# Side-chain changes in a minibinder against a formyl transferase domain protein

The target was a formyl transferase N-terminal domain-containing protein from Rhodobacterales, possibly one domain of it: MSKNEPFRVAVIGCSWLAAEVLRRLAGEGYALALLTEPEDKAAKAAAEALGIPCAVKPRRLPLLSADLPWRPDLVVSVHSFRIVPPWFIEWSRLGAIGYHPSLLPEYKGRHAIRDCLADGRRITGGSVYWLSAEIDGGPVVAADGRRLRRAVQVLPGESALQLWRRALAPLGARLILTAVKANSCNERLTPL

The starting binder had 63 residues: RETPDTKEQLEEFIEENKEELRELSKEIRQTPDGSEEQKALIQSFQNAMQAYQLFMKRYDAKN

Co-folded model of the target and the binder:
Amino acid sequence: MSKNEPFRVAVIGCSWLAAEVLRRLAGEGYALALLTEPEDKAAKAAAEALGIPCAVKPRRLPLLSADLPWRPDLVVSVHSFRIVPPWFIEWSRLGAIGYHPSLLPEYKGRHAIRDCLADGRRITGGSVYWLSAEIDGGPVVAADGRRLRRAVQVLPGESALQLWRRALAPLGARLILTAVKANSCNERLTPL
Amino acid sequence: RETPDTKEQLEEFIEENKEELRELSKEIRQTPDGSEEQKALIQSFQNAMQAYQLFMKRYDAKN
Repeated sequence: MSKNEPFRVAVIGCSWLAAEVLRRLAGEGYALALLTEPEDKAAKAAAEALGIPCAVKPRRLPLLSADLPWRPDLVVSVHSFRIVPPWFIEWSRLGAIGYHPSLLPEYKGRHAIRDCLADGRRITGGSVYWLSAEIDGGPVVAADGRRLRRAVQVLPGESALQLWRRALAPLGARLILTAVKANSCNERLTPL
Repeated sequence: RETPDTKEQLEEFIEENKEELRELSKEIRQTPDGSEEQKALIQSFQNAMQAYQLFMKRYDAKN
């Protein structure tokens, strides 16, 4: 039984959201690793500042298990257009979660924020979901019997970028942290 | 035009956002007053509260 080994989280992603996820997880006692893209600066800088192993790989090149320093207990895919193939999900002990900027199952596609705004919606949100062979097709992650999705108001006149920065990205960081804690807590219970 | 949320879906969203509001309230109280971290949490609280209030309005309209 490896109950004294830290829970291993691999973050695959870019930009402010990946950086913020790393910062929030760093104080929680996890072993962390980052896989990011050559063009990314924010997540790479956060990993370097926190002493987190970082792999840099062009998005178009396939993922390999050697891209991570160890087999993860959980993969977190955030703000990334990289394909996470089914075998990589299955290789991760608990699989992979992602963040989608909608109240799933609404607006499943890659243009969720834009499409929500085009429809004139006054409420949107973000959801954490399990990756599957289908893009954005896995179930919303649950914690304590509740789906990890939360709603936010769309402010009048907001662009997609303004909505993302004000509400959807910060929400994503919060929900991902909750999802990781929920899955790691269950694995850290000491049997009696 | 689009099919509105069902009463059951609204109940789920309402309970989910209540949980977020409770968590944010706790974190705000635990964060130094006036810090940039606290300001961001207060903004998150406002975002969630306004959505919650809109859901409650829709829910009440179905009763």

The site was rich in arginine. The binder's first helix presented glutamates to target R147, R149, R150 and R174, and rested F13 against target L103 and R149. Its second helix covered the target's strand residues I123, A151, V152 and Q153 and reached R166 on a helix.

All structures and binding outcomes here were predicted, and none was measured. Each design made a single change to the template, meaning the best design up to that point.

## E16R

E16R, in the binder's first helix, was a large predicted loss. The glutamate had lain against target R149 and R150, forming a salt bridge with the former and a backbone hydrogen bond to the latter. With arginine, the binder could not be placed reliably, probably because attraction had turned into repulsion.

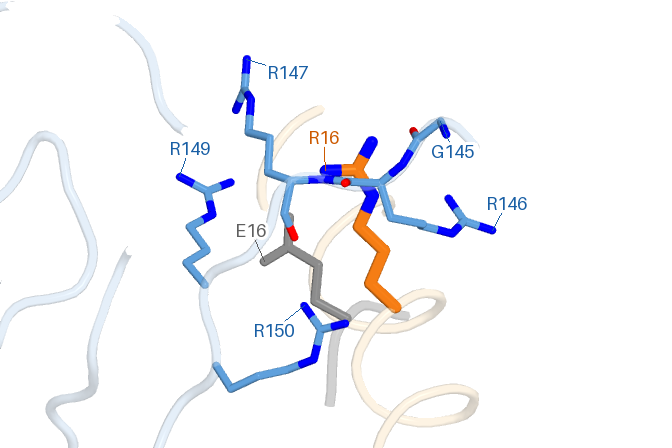
E16R is laid onto the earlier pose near target R147, R149 and R150, with the old side chain gray, the new one orange and target residues blue. These views use one predicted model apiece and draw its polar contacts as dashes; only those that persist from model to model count as bonds in the text.

## R58M

R58M, in the second helix, outperformed the starting design in silico and became the template. Both side chains only grazed target I123, so the contacts do not explain the gain. Shedding a positive charge near so basic a surface may have helped.

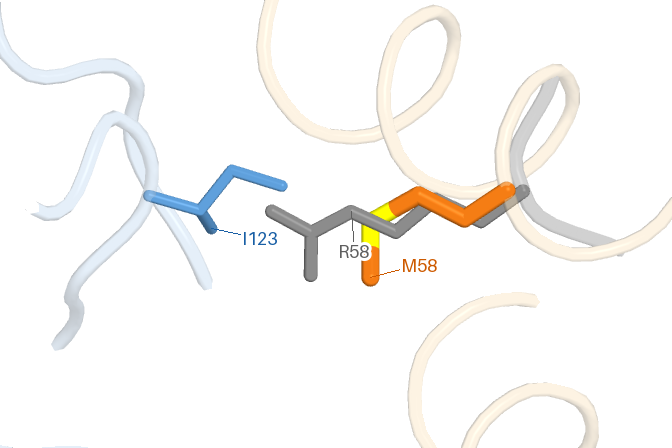
R58M is shown beside target I123.

## N47D

The N47D design was predicted to bind much more weakly. From the second helix, the asparagine had packed against target V152, made a backbone-to-backbone hydrogen bond with Q153, and hydrogen-bonded to R166, including its backbone. Aspartate left no dependable binding mode. It has nearly the same shape but lacks the amide's hydrogen-bond donor, which this spot may require.

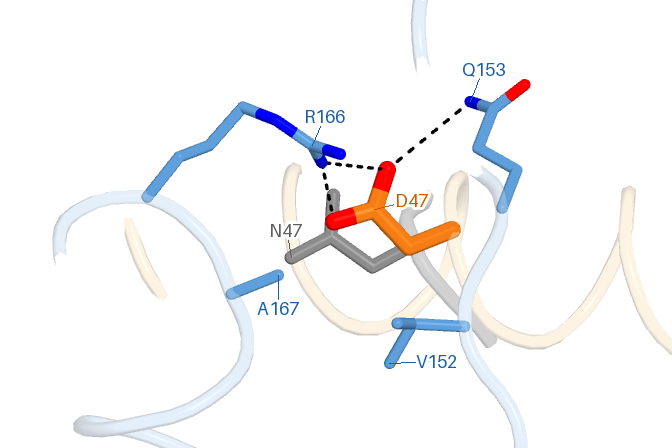
N47D is shown among target V152, Q153, R166 and A167.

## L54I

L54I, also in the second helix, was expected to hurt. Leucine had spanned target R122, I123 and Q153, whereas isoleucine kept R122 and I123 but lost Q153. Branching closer to the backbone probably fitted this surface less well, and leucine stayed.

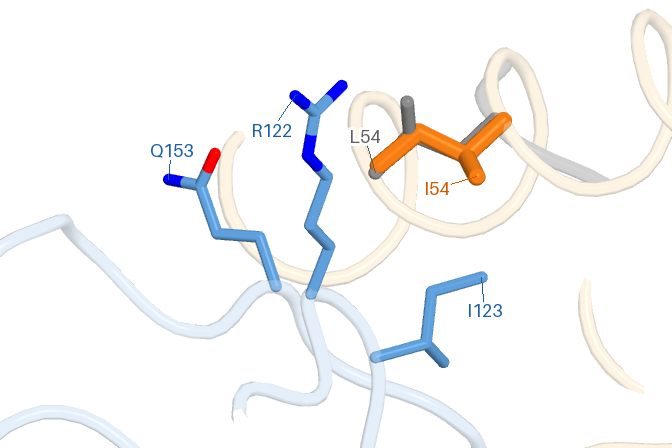
L54I appears with target R122, I123 and Q153.

## D33K

D33K was a predicted gain and joined R58M in the template. This position lay in the binder's loop between the helices, and neither residue made lasting contact with the target. The interface offers no explanation, though an effect on the binder's own fold is possible.

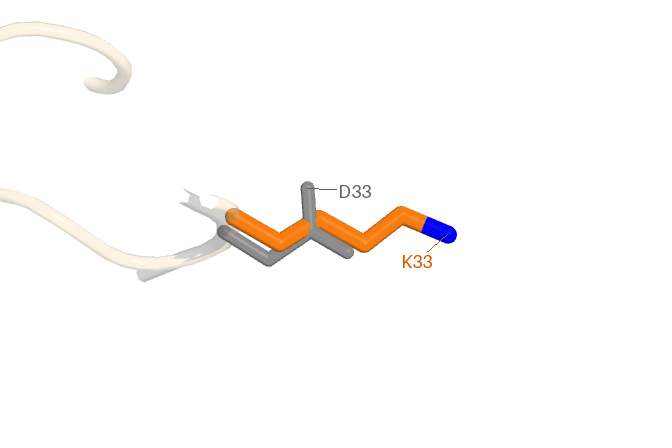
D33K is shown with no target residue near enough to draw.

## N47E

N47E underperformed badly in silico. The template's asparagine had engaged target V152, Q153 and R166, but the glutamate design found no convincing pose. Both acids had now failed here despite the nearby arginine, suggesting that the neutral amide mattered more than the chance of a salt bridge.

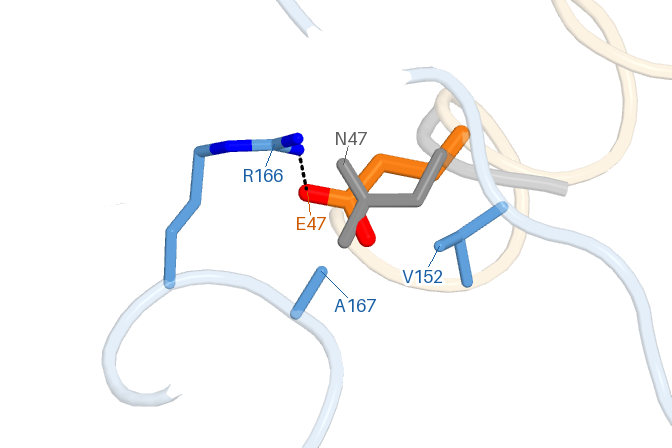
N47E is drawn with target V152, R166 and A167.

## L24W

L24W, in the first helix, was expected to hurt severely. Leucine had leaned on target R174, the arginine that binder E20 and E27 also engaged. With tryptophan, the binder's placement became uncertain, plausibly because the bulky ring crowded this arrangement.

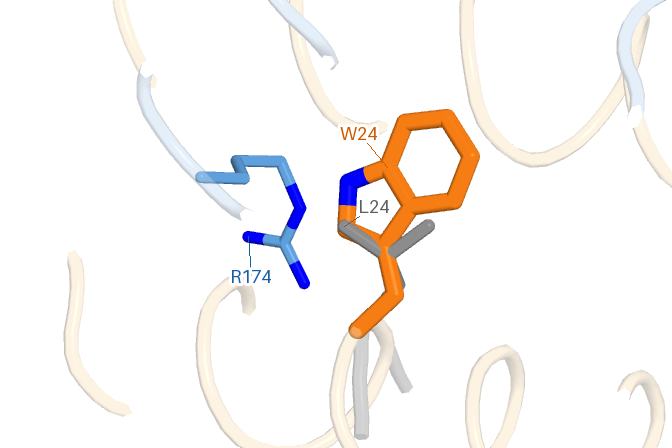
L24W is overlaid on the earlier pose beside target R174.

## M58L

M58L brought a large predicted loss, so methionine stayed. Leucine brushed target I123 much as methionine had, but backbone hydrogen bonds disappeared elsewhere, between binder R1 and target R121 and between binder N47 and target Q153. The local contacts do not account for so large an effect. Since leucine is also uncharged, methionine's advantage may involve its flexible, unbranched shape.

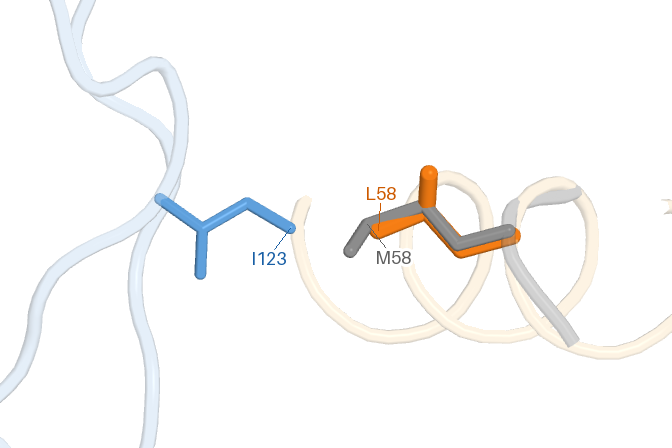
M58L is shown next to target I123.

## E20Q

With E20Q, the binder was predicted to bind far more weakly. This first-helix glutamate had rested on target R150 and formed salt bridges with both R150 and R174. Glutamine gave no trustworthy model of the complex. Because it keeps the size and removes the charge, the charge was probably what counted.

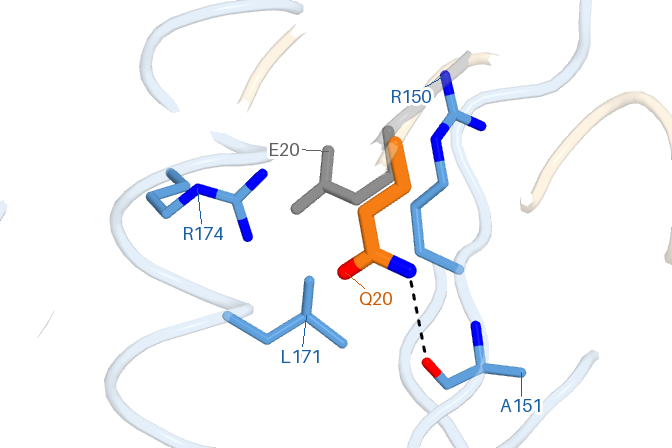
E20Q appears among target R150, A151, L171 and R174.

## Q43E

Q43E, in the second helix, underperformed the template in silico. Both residues only skimmed target R166, and the new acid formed no salt bridge with it. Elsewhere, binder E19 gained a salt bridge with target R146, while binder L54 lost its packing against target Q153. That loss echoed L54I and may have contributed.

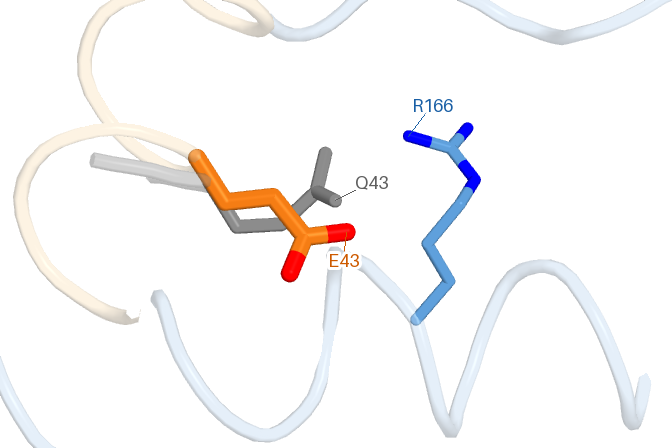
Q43E is shown near target R166.

## F55L

The F55L design was predicted to bind more tightly and became the template, retaining R58M and D33K. From the second helix, phenylalanine had covered target I123 and A151, while leucine kept only I123. Binder D5 gained a salt bridge with target R121 as binder R1 lost its backbone hydrogen bond to that residue. Binder N47 also gave up its packing on target V152 and its backbone bond with Q153. The smaller side chain may have let the binder settle differently, but these contacts do not clearly explain the gain.

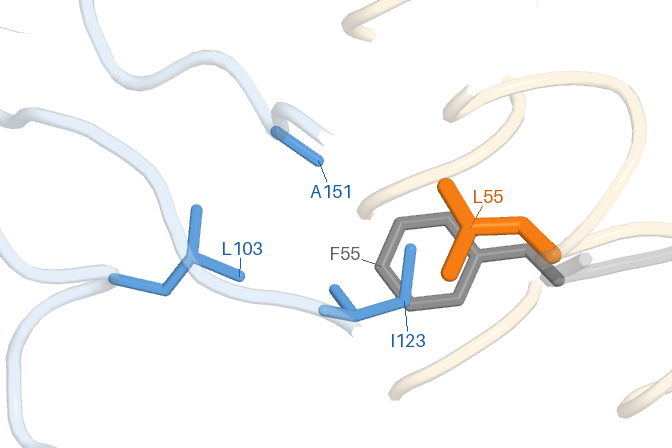
F55L is drawn with target L103, I123 and A151.

## E2L

E2L, in the binder's N-terminal loop, left predicted binding about the same and was not kept. The glutamate had paired with target R121 in the starting design, but in this template it only grazed Y107. Leucine made similarly faint contact with target D119, so little seemed to depend on this position.

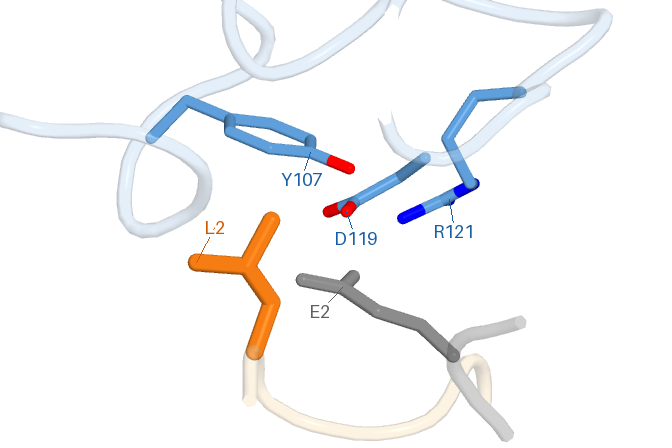
E2L is shown near target Y107, D119 and R121, with the old binder laid onto the new pose.

## E19Y

E19Y performed on a par with the template in silico and was not carried forward. Both side chains lay against target R146 from the first helix, suggesting that this contact did not need a negative charge.

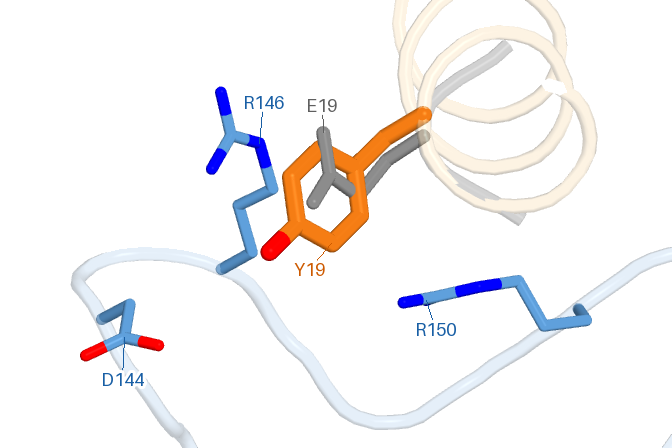
E19Y appears with target D144, R146 and R150.

## N17E

N17E, in the first helix, was a predicted loss. Like asparagine, glutamate packed against target A151 and hydrogen-bonded to its backbone, so the contacts leave the result unexplained. Holding a longer, charged side chain against the strand may have carried a cost.

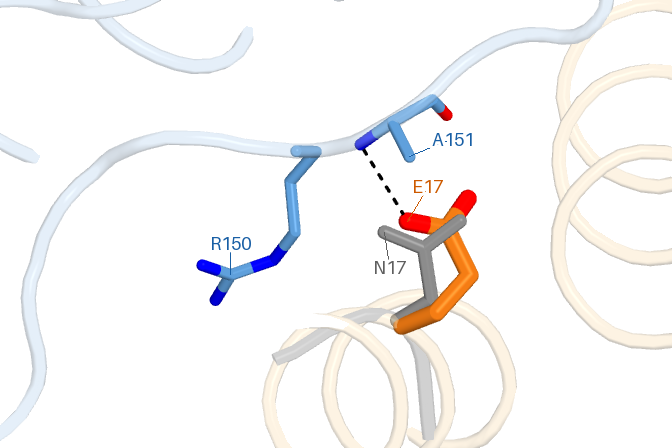
N17E is shown beside target R150 and A151.

## N17S

N17S was expected neither to help nor to hurt, and asparagine stayed. Serine lost the hydrogen bond to the backbone of target A151 and scarcely reached that residue. The bond therefore seemed dispensable, with a small neutral group tolerated better than a longer acid.

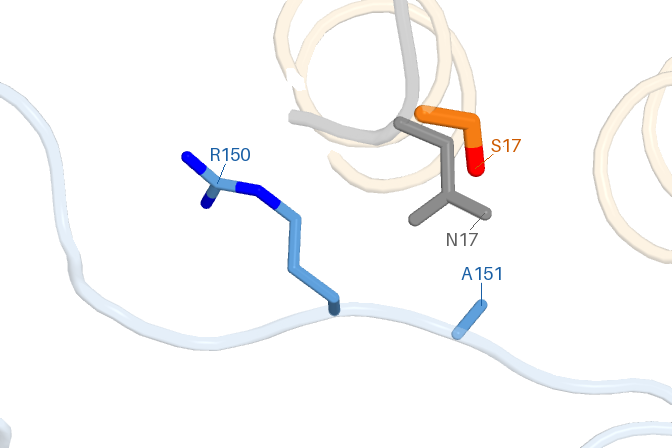
N17S is drawn with target R150 and A151.

## Q50D

Q50D, in the second helix, made no appreciable difference to predicted binding and was not adopted. Glutamine had made glancing contacts with target Q153, L155 and R166, whereas aspartate settled against Q153 alone, apparently an even trade.

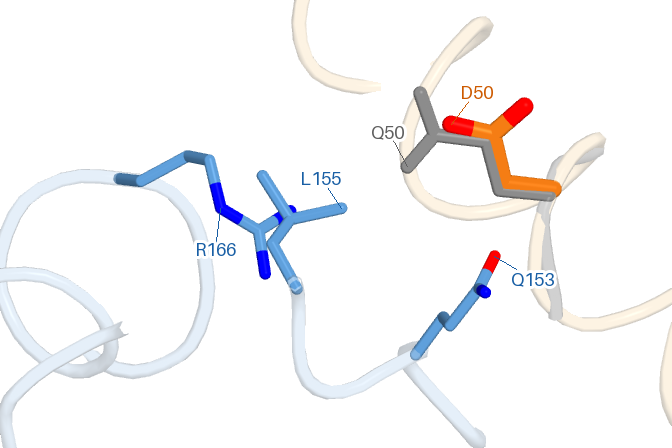
Q50D appears among target Q153, L155 and R166.

## D33K+F55L+R58M

The best design overall carried D33K+F55L+R58M and was predicted to bind far more tightly than the start, with a confidently modelled interface.

Its sequence was: RETPDTKEQLEEFIEENKEELRELSKEIRQTPKGSEEQKALIQSFQNAMQAYQLLMKMYDAKN

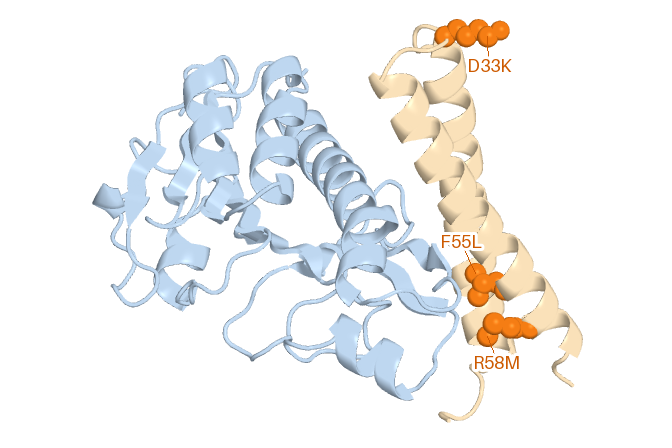
The whole complex is shown with the target pale blue, the binder pale orange and the side chains of D33K+F55L+R58M as orange spheres.

## What this target wants from a binder

The predictions favored an acidic first helix, with binder E12, E16, E20 and E27 meeting target R147, R149, R150 and R174. Reversing the charge at binder position 16 or removing it at 20 was very costly. Binder E12, E27 and F13 were never varied, so their importance rests on contacts alone. Beside target R174, leucine was much preferred to tryptophan at binder position 24.

On the binder's second helix, the models favored asparagine at 47 for hydrogen bonding to target R166, with modest nonpolar side chains over the target's strands: the unvaried A51 against target A151 and V152, and leucines at 54 and 55 against I123. Methionine at binder position 58 and lysine at 33 were preferred for less evident reasons, while positions 2, 19 and 50 tolerated the changes tried.

The predictions argued against isoleucine at 54, leucine at 58, and adding acids simply because the site is basic. Negative charge appeared to pay where it formed well-placed salt bridges, but new acids at binder positions 17, 43 and especially 47 were expected to weaken binding.